The starting design was a 64-residue minibinder that laid two helices against an NAD(P)H-dependent oxidoreductase from a Verrucomicrobiota bacterium, or possibly one domain of that enzyme. All structures and binding outcomes described here were computed rather than measured.

Target sequence: MEEPSSEYLIVSGSLRSNSRSRAMAQFLTDCYRSQGIAAQMIDLRSLPLPFCDGEAAYDHESVIAVSKTISSARVVIIATPIYNFDASAALKNLIELTGESWEDKIVGFLCAAGGSASYMSVMSFANSLMLDFRCLIIPRMVYATNEDFSDGQLSSSEVRQRVRALALASTRIRNS

Starting binder sequence: MKPEITRSEFHKILLAAFSTMYSIIEEAEEEGVENIDEVFEEALDKVQELWDEILEDYDVVPDD

Co-folded model of the target and the binder:
Amino acid sequence: MEEPSSEYLIVSGSLRSNSRSRAMAQFLTDCYRSQGIAAQMIDLRSLPLPFCDGEAAYDHESVIAVSKTISSARVVIIATPIYNFDASAALKNLIELTGESWEDKIVGFLCAAGGSASYMSVMSFANSLMLDFRCLIIPRMVYATNEDFSDGQLSSSEVRQRVRALALASTRIRNS
Amino acid sequence: MKPEITRSEFHKILLAAFSTMYSIIEEAEEEGVENIDEVFEEALDKVQELWDEILEDYDVVPDD
């Protein structure tokens, strides 16, 4: 009996139609595919989630479904725009809704900043995952700025190589 | 062959490494270092090196 086809999940946290962080997520999907890995993608733009209210929202069918998807993954790579030196509000809402599904995940980050690189910008988010859910955070977080994109795609060879390195790093812990 | 490290042990080591990185960056920011982005990138590279070294030398196993 074959194991599930993908233990790798990519979460795109942008709600924009033309999203740089989603472009990074798509390139990561290609990196995984070149390694024989069929990563699953959740695009928060396409997933109608309620705002977390601490009670009834947890019973929403979309929340239950996405919780199962996250629970099934061993590796979760989060692609997010950087807003106010942090991940998107949509991603924060996802975490609040799905909580314990994040326990013991291996987590990496693809970050799209508007201007200069927003160093440390997702560290508060990463720290919460480390402390609340014991996630192992892959240290090499990939940051990109406007200059790294052309025609809506990730074009910088340096950043593309960093995404490949993240993909490789994500495969090095095999147990869970 | 390879010695083992538990997931909890690896998690604690990484958390300590990230905490050290925060201290280094905070000190550089207080000193007004012109290249703070480079300090962050270098510190993050050090944490990645630790990740790589541990995984090369140890098998990470479930707790208990």
């Amino acid at each position: 009996m074959e194991e599930p086809s993908s233990e790798y999940l990519i979460v795109s946290g942008s709600l924009r139609s033309n999203s740089r962080s989603r472009a990074m997520a798509q390139f990561l999907t290609d990196c995984y595919r070149s390694q024989g890995i069929a990563a699953q993608m959740i695009d928060l733009r396409s997933l109608p989630l309620p705002f977390c209210d601490g009670e009834a929202a947890y019973d929403h069918e979309s929340v239950i479904a996405v919780s199962k998807t996250i629970s099934s993954a061993r590796v979760v790579i989060i692609a997010t725009p950087i807003y106010n030196f942090d991940a998107s509000a949509a991603l924060k809402n996802l975490i609040e809704l799905t909580g314990e599904s994040w326990e013991d995940k291996i987590v990496g980050f693809l970050c799209a900043a508007g201007g200069s690189a927003s160093y440390m910008s997702v560290m508060s988010f990463a720290n919460s995952l480390m402390l609340d859910f014991r996630c192992l955070i892959i240290p090499r977080m990939v940051y990109a700025t406007n200059e790294d994109f052309s025609d809506g795609q990730l074009s910088s060879s340096e950043v593309r190589q960093r995404v490949r390195a993240l993909a490789l790093a994500s495969t090095r812990i095999r147990n869970s | 062959m390879k010695p083992e490290i538990t997931r909890s042990e690896f998690h604690k080591i990484l958390l300590a490494a990230f905490s050290t990185m925060y201290s280094i960056i905070e000190e550089a920011e207080e000193e007004g270092v012109e290249n703070i982005d480079e300090v962050f990138e270098e510190a993050l590279d050090k944490v990645q090196e630790l990740w790589d070294e541990i995984l090369e030398d140890y098998d990470v196993v479930p707790d208990d």

The binder's first helix ran from the target's Asp104 and Arg134, across Met130, to Met123 and Met120. The second returned from the target's Tyr119, over the loop from Leu136 to Arg140, to Arg172 and Ile173. The interface was largely hydrophobic, with salt bridges from binder Asp45, Asp52 and Asp63 to target arginines. Below, residues numbered above 64 belong to the target and the rest to the binder. Each variant was made from, and compared with, the reference, meaning the best design up to that point.

## Variant 1: L44E

L44E left predicted affinity about the same. Leu44, on the second helix, had rested against the target's Pro139, and glutamate gave up that contact for a hydrogen bond to the Met141 backbone. The exchange appeared to be even, and leucine stayed.

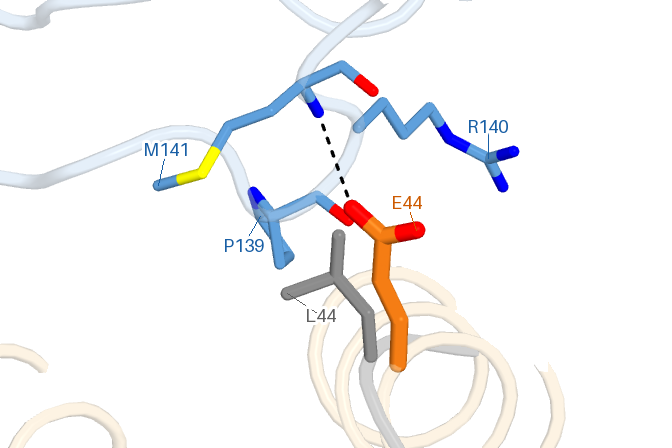
L44E near target Pro139, Arg140 and Met141, with the old side chain in gray, the new one in orange and target residues in blue. These views use one predicted model apiece and draw its polar contacts as dashes; the text goes by what most predictions agree on, which may be fewer bonds.

## Variant 2: L44R

With L44R, computed binding was again essentially unchanged. Arginine both touched Pro139 and hydrogen-bonded to the Met141 backbone, while the distant salt bridge from Asp63 to Arg134 disappeared. Neither charge at position 44 had improved on leucine, so the reference stood.

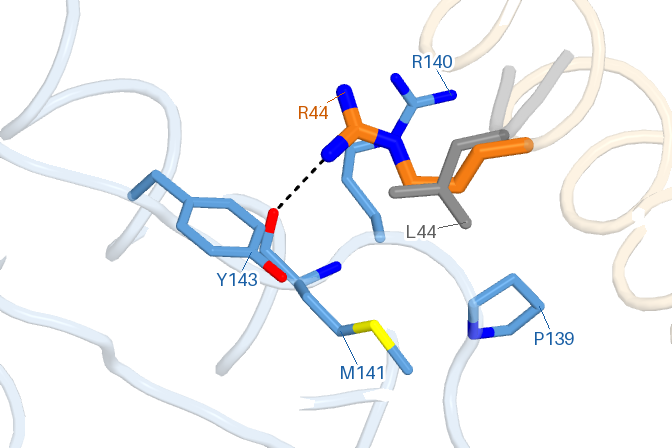
L44R with target Pro139, Arg140, Met141 and Tyr143.

## Variant 3: L55Y

Predicted affinity was lower with L55Y. Leu55, late in the second helix, had lain against both Arg172 and Ile173, but tyrosine kept only Ile173, and binder Phe10 lost its own contact with that residue. The larger ring probably fitted this corner poorly, despite new contacts made by Arg7 and Trp51. Leucine was retained.

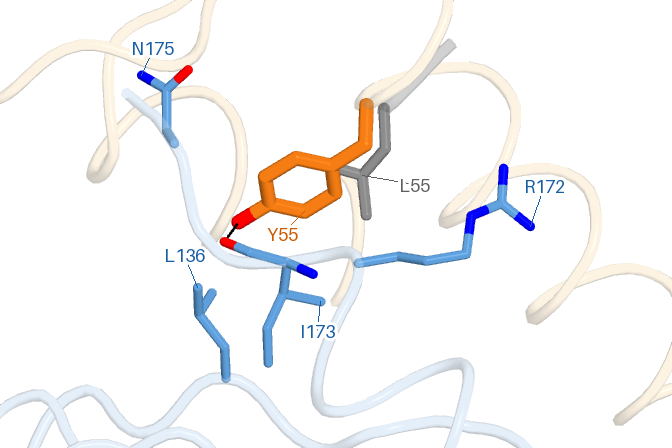
L55Y with target Leu136, Arg172, Ile173 and Asn175.

## Variant 4: D52W

D52W brought a predicted loss and was dropped. Asp52, on the second helix, had formed a salt bridge with the target's Arg172, which a neutral indole cannot do. The variant could not be placed reliably on the target, so what the tryptophan did instead remained unknown.

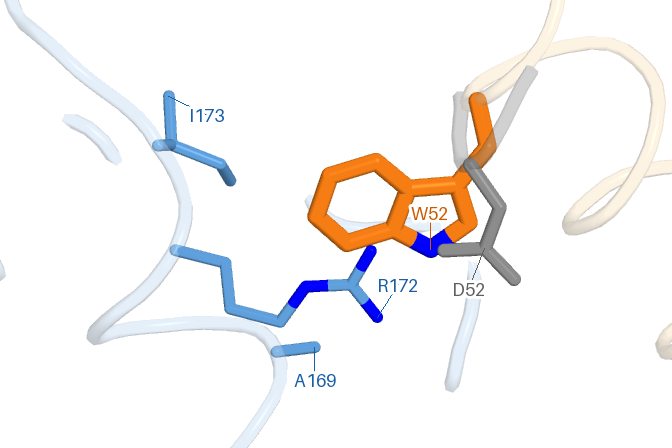
D52W with target Ala169, Arg172 and Ile173.

## Variant 5: R7Q

R7Q made little difference to predicted affinity and was not kept. At the start of the first helix, Arg7 had hydrogen-bonded to the backbone of Asp104, Lys105 and Arg134, at the price of sitting near Arg134's positive charge. Glutamine kept the Asp104 bond and a contact with Leu136. Relief from repulsion may have offset the missing bonds.

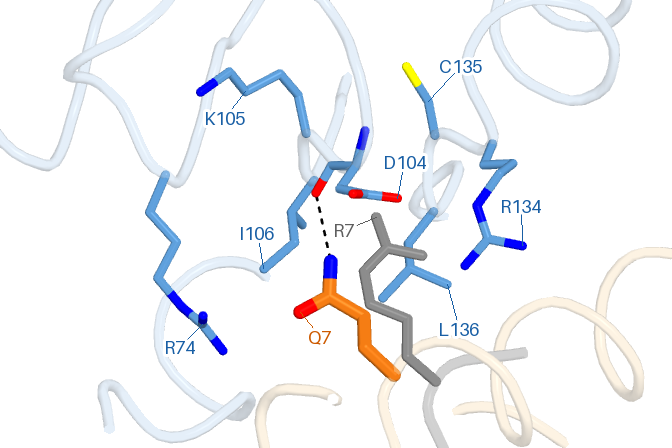
R7Q with target Asp104, Lys105, Ile106, Arg134 and Leu136.

## Variant 6: R7H and F10D

Computed binding went down sharply with R7H and F10D together, and both were discarded. Arg7 had bonded to the target backbone, and Phe10 had covered Leu136 and Ile173. No dependable bound structure emerged. A carboxylate facing those hydrophobic residues was a plausible cause, but the substitutions were not tested separately.

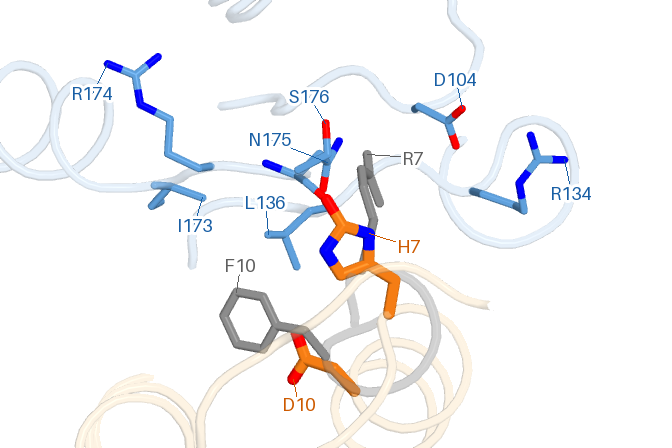
R7H and F10D with target Asp104, Arg134, Leu136 and Ile173.

## Variant 7: Q48R

Q48R increased predicted affinity and became the reference. Like glutamine, arginine lay along Pro139 and Arg140 from the middle of the second helix, but its backbone hydrogen bond went to Pro139 instead of Arg140. The longer side chain may have met the loop with better geometry, enough to outweigh the like charge of Arg140 nearby.

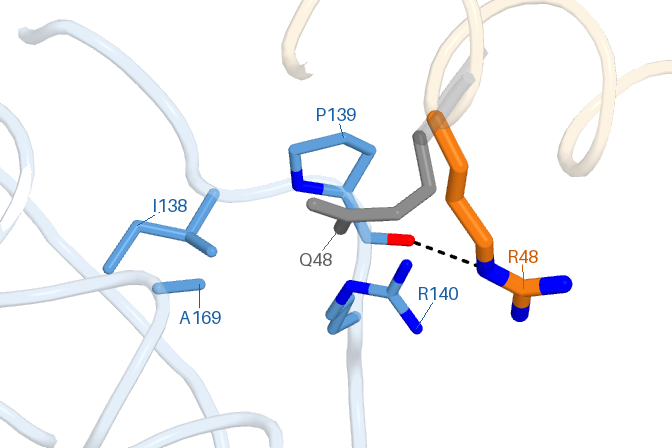
Q48R with target Ile138, Pro139, Arg140 and Ala169.

## Variant 8: L44Q

L44Q produced a large predicted gain and was carried forward with Arg48. Where leucine had touched only Pro139, glutamine extended along Pro139, Arg140 and Met141 and hydrogen-bonded to the backbone of the latter two. On the first helix, Tyr22 gained a hydrogen bond to Ser124 and Met21 reached Met123, although Phe40 drew away from Met120 and Met123.

An amide both donates and accepts hydrogen bonds, which probably suited this exposed backbone better than glutamate or arginine had. Those two, however, had been tried before Arg48 was present.

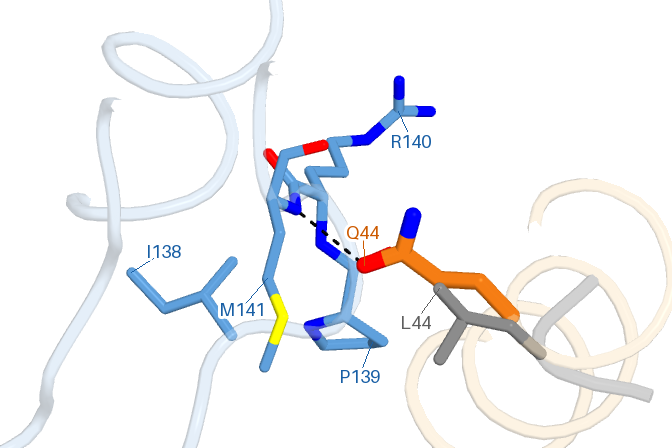
L44Q with target Ile138, Pro139, Arg140 and Met141.

## Variant 9: Y22F

Predicted affinity held roughly steady with Y22F. Removing the hydroxyl from this first-helix residue cost the Ser124 hydrogen bond and the Met120 contact, while the ring stayed against Met123 and Asn127. The bond therefore seemed to contribute little by itself. Tyrosine remained in the reference.

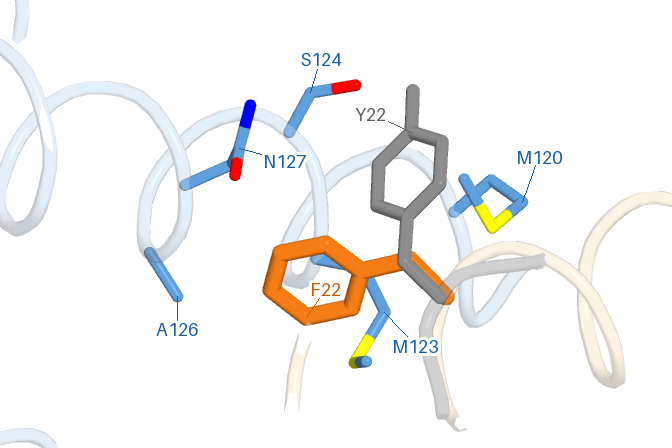
Y22F with target Met120, Met123, Ser124 and Asn127.

## Variant 10: F18V

For F18V, predicted affinity was far lower. Phe18 had reached from the middle of the first helix to Met130, Ile137 and Met141, whereas valine reached only Met130. Farther along the helix, Tyr22, Ile25 and Glu29 also lost interactions. The small side chain probably left a hollow in the hydrophobic center, and it was not adopted.

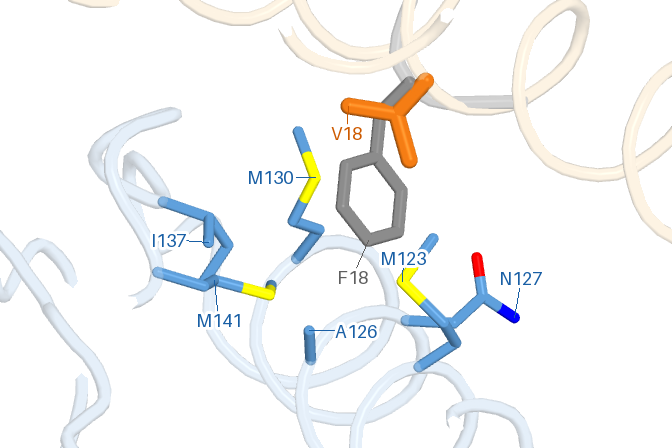
F18V with target Met123, Met130, Ile137 and Met141.

## Variant 11: R48K and D52E

Combining R48K with D52E caused a large predicted loss. Both substitutions preserved charge, yet they replaced the residues that had bonded to the Pro139 backbone and paired with Arg172. The binder's position became too uncertain to interpret, and this variant alone could not apportion the loss. Neither change was kept.

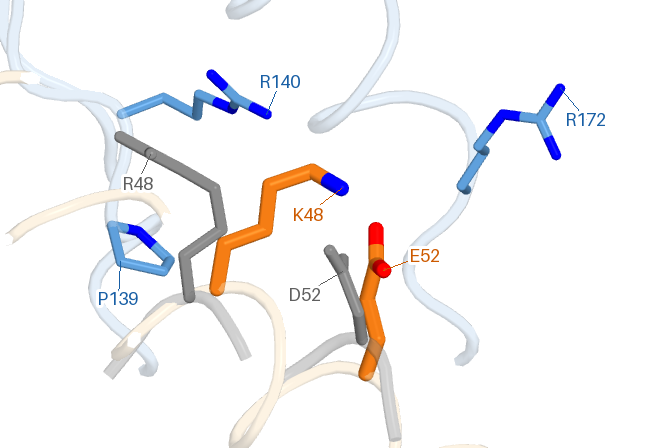
R48K and D52E with target Pro139, Arg140 and Arg172.

## Variant 12: D52E

D52E by itself also decreased predicted affinity greatly and was set aside. It was thus enough to account for the previous result, leaving lysine's effect unknown. An extra methylene may have spoiled the geometry of the Arg172 salt bridge, though with no trustworthy model of the complex this was only an inference.

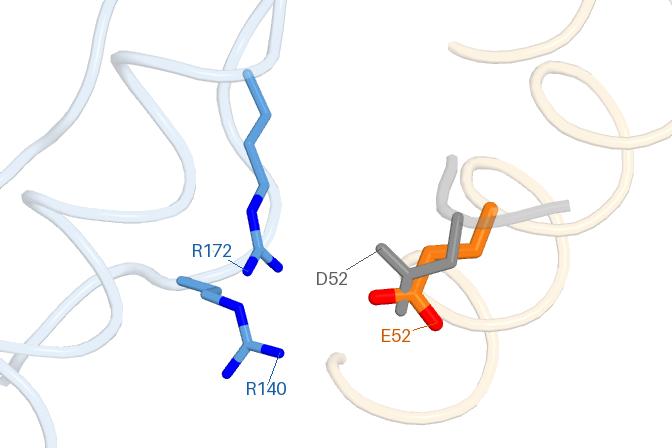
D52E with target Arg140 and Arg172.

## Variant 13: R48H and D52N

With R48H and D52N, computed binding went down steeply, so the reference was unchanged. Histidine still lay against Pro139 and Arg140 but lacked the backbone bond, and asparagine reduced the Arg172 salt bridge to a hydrogen bond. Tyr22 and Glu29 lost hydrogen bonds too, while Asp45 paired with Arg140. Either substitution, or both, could have been responsible.

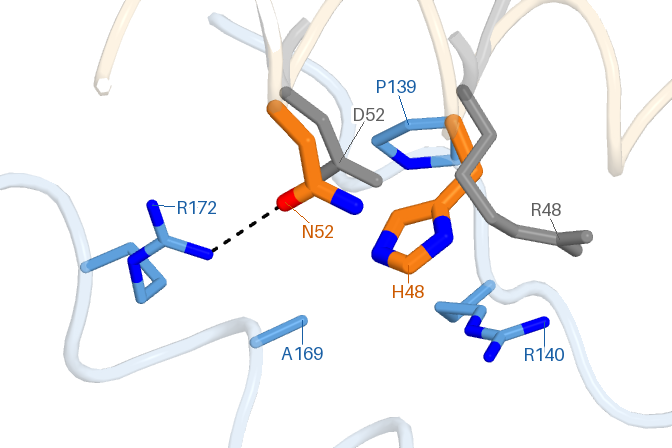
R48H and D52N with target Pro139, Arg140, Ala169 and Arg172.

## Variant 14: S8F

A large predicted loss followed S8F. In the reference, Ser8 had only grazed Arg134, and phenylalanine found no consistent partner, so the local contacts did not explain the result. His11 lost its bond to the Met130 backbone and Leu15 left Leu131, suggesting that the first helix had shifted. Serine stayed.

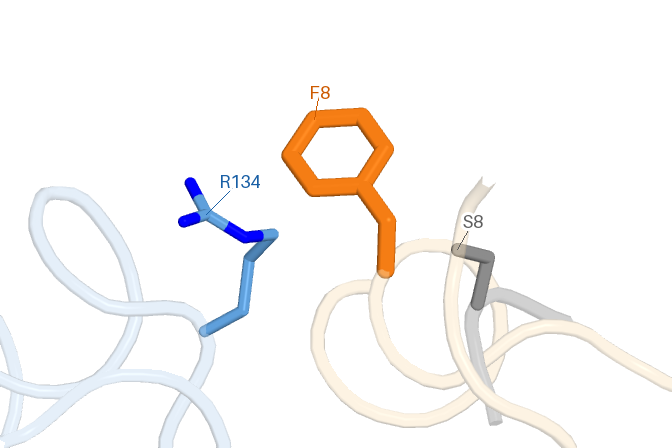
S8F with target Arg134.

## Variant 15: F40S

F40S lowered predicted affinity substantially and went no further. Phe40, early in the second helix, had spanned Tyr119 and Met141, but serine touched only Tyr119. Tyr22 also came away from Ser124 and Asn127. The ring had probably filled space that helped seat both helices.

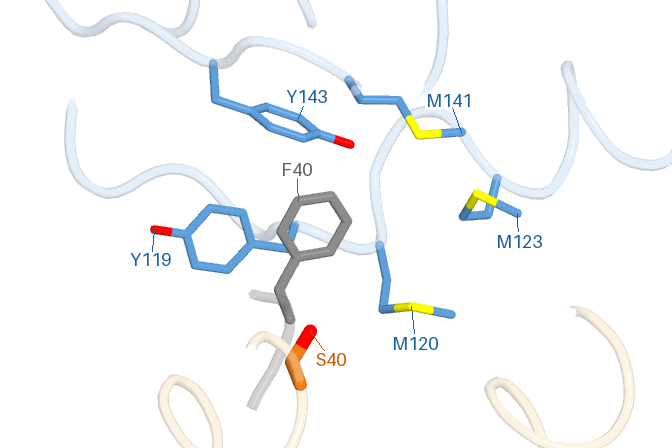
F40S with target Tyr119, Met120, Met123, Met141 and Tyr143.

## Variant 16: R7W and F18Y

Predicted affinity was higher with R7W and F18Y, and the pair entered the reference. Arg7 had contacted Asp104 and Leu136. Tryptophan spread over Lys105 and Ile106 as well, and hydrogen-bonded to the backbone of Arg134 instead of Asp104. Tyr18 kept Met130 and Ile137, traded Met141 for Pro139, and added a bond to the Ile137 backbone. Each offered a broad ring with a hydrogen-bond donor, but their separate contributions were unknown.

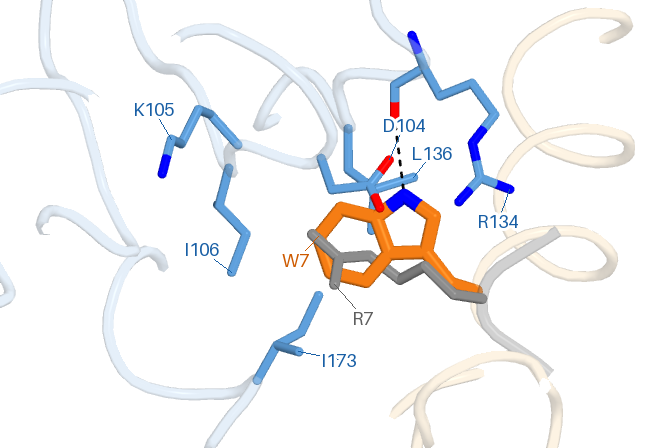
R7W with target Asp104, Lys105, Ile106, Arg134 and Leu136.

## Variant 17: Y22R

Y22R had no appreciable effect on computed binding and was not carried forward. Arginine lay against Met120 and Met123, as tyrosine had, and hydrogen-bonded to Asn127 instead of Ser124. Taken with Y22F, this suggested that various large side chains could serve here, provided they covered Met123.

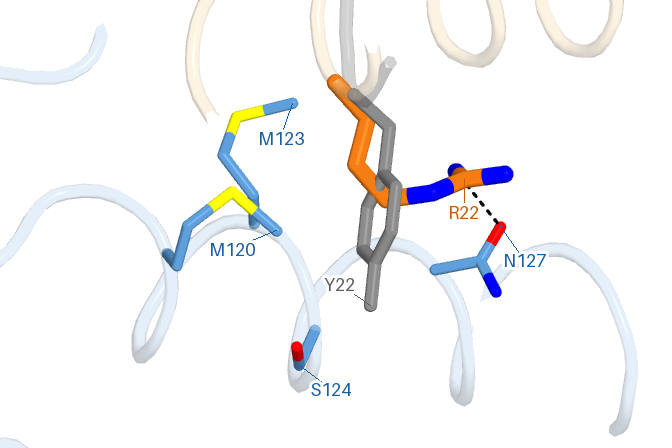
Y22R with target Met120, Met123, Ser124 and Asn127.

## Variant 18: F40M

Predicted affinity decreased sharply with F40M, and phenylalanine was retained. In this reference Phe40 had touched Tyr119, Met141 and Tyr143, but methionine kept only Tyr119, and Ile25, Glu26 and Glu29 lost contacts nearby. Since both serine and methionine fell short, the site seemed to need the ring's shape as well as hydrophobicity.

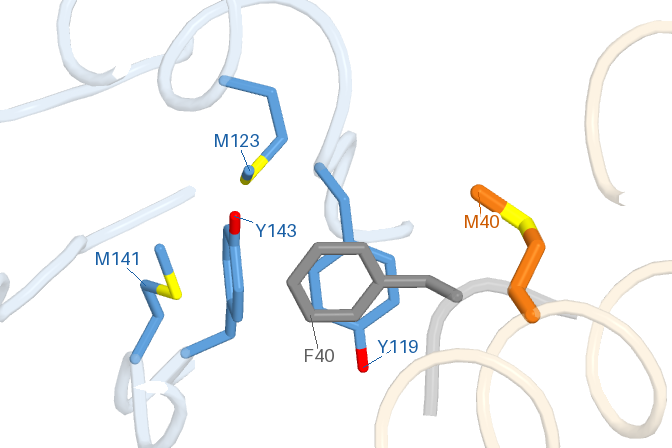
F40M with target Tyr119, Met123, Met141 and Tyr143.

## The final design

The best design was variant 16, carrying R7W, F18Y, L44Q and Q48R. Its predicted affinity was far higher than that of the start, and its interface was modelled with confidence.

Final binder sequence: MKPEITWSEFHKILLAAYSTMYSIIEEAEEEGVENIDEVFEEAQDKVRELWDEILEDYDVVPDD

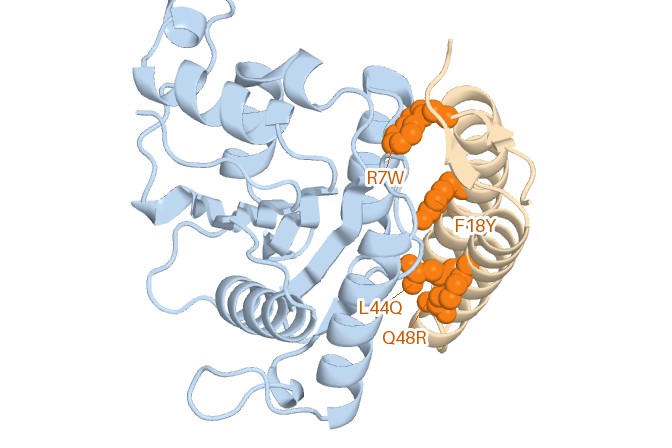
The whole final complex, with the target in pale blue, the binder in pale orange and the side chains that differ from the start as orange spheres.

The predictions favored a binder that combined hydrophobic cover with hydrogen bonds to the target's exposed backbone between Arg134 and Met141. Glutamine at 44 gave the largest gain and arginine at 48 another, while tryptophan at 7 and tyrosine at 18 helped as a pair. Aromatic rings were preferred at 18, over Met130 and Ile137, and at 40, between Tyr119 and Met141. Aspartate at 52 suited Arg172, and leucine at 55 suited Arg172 and Ile173. His11, Leu15 and Trp51 also lined the interface but were never varied.

Position 22 tolerated phenylalanine or arginine, and position 7 glutamine. The predictions argued against smaller or non-aromatic side chains at 18 and 40, bulky rings at 8, 52 and 55, and even glutamate at 52. A charge at 10, facing Leu136 and Ile173, also looked unfavorable, although it was tested only in a pair.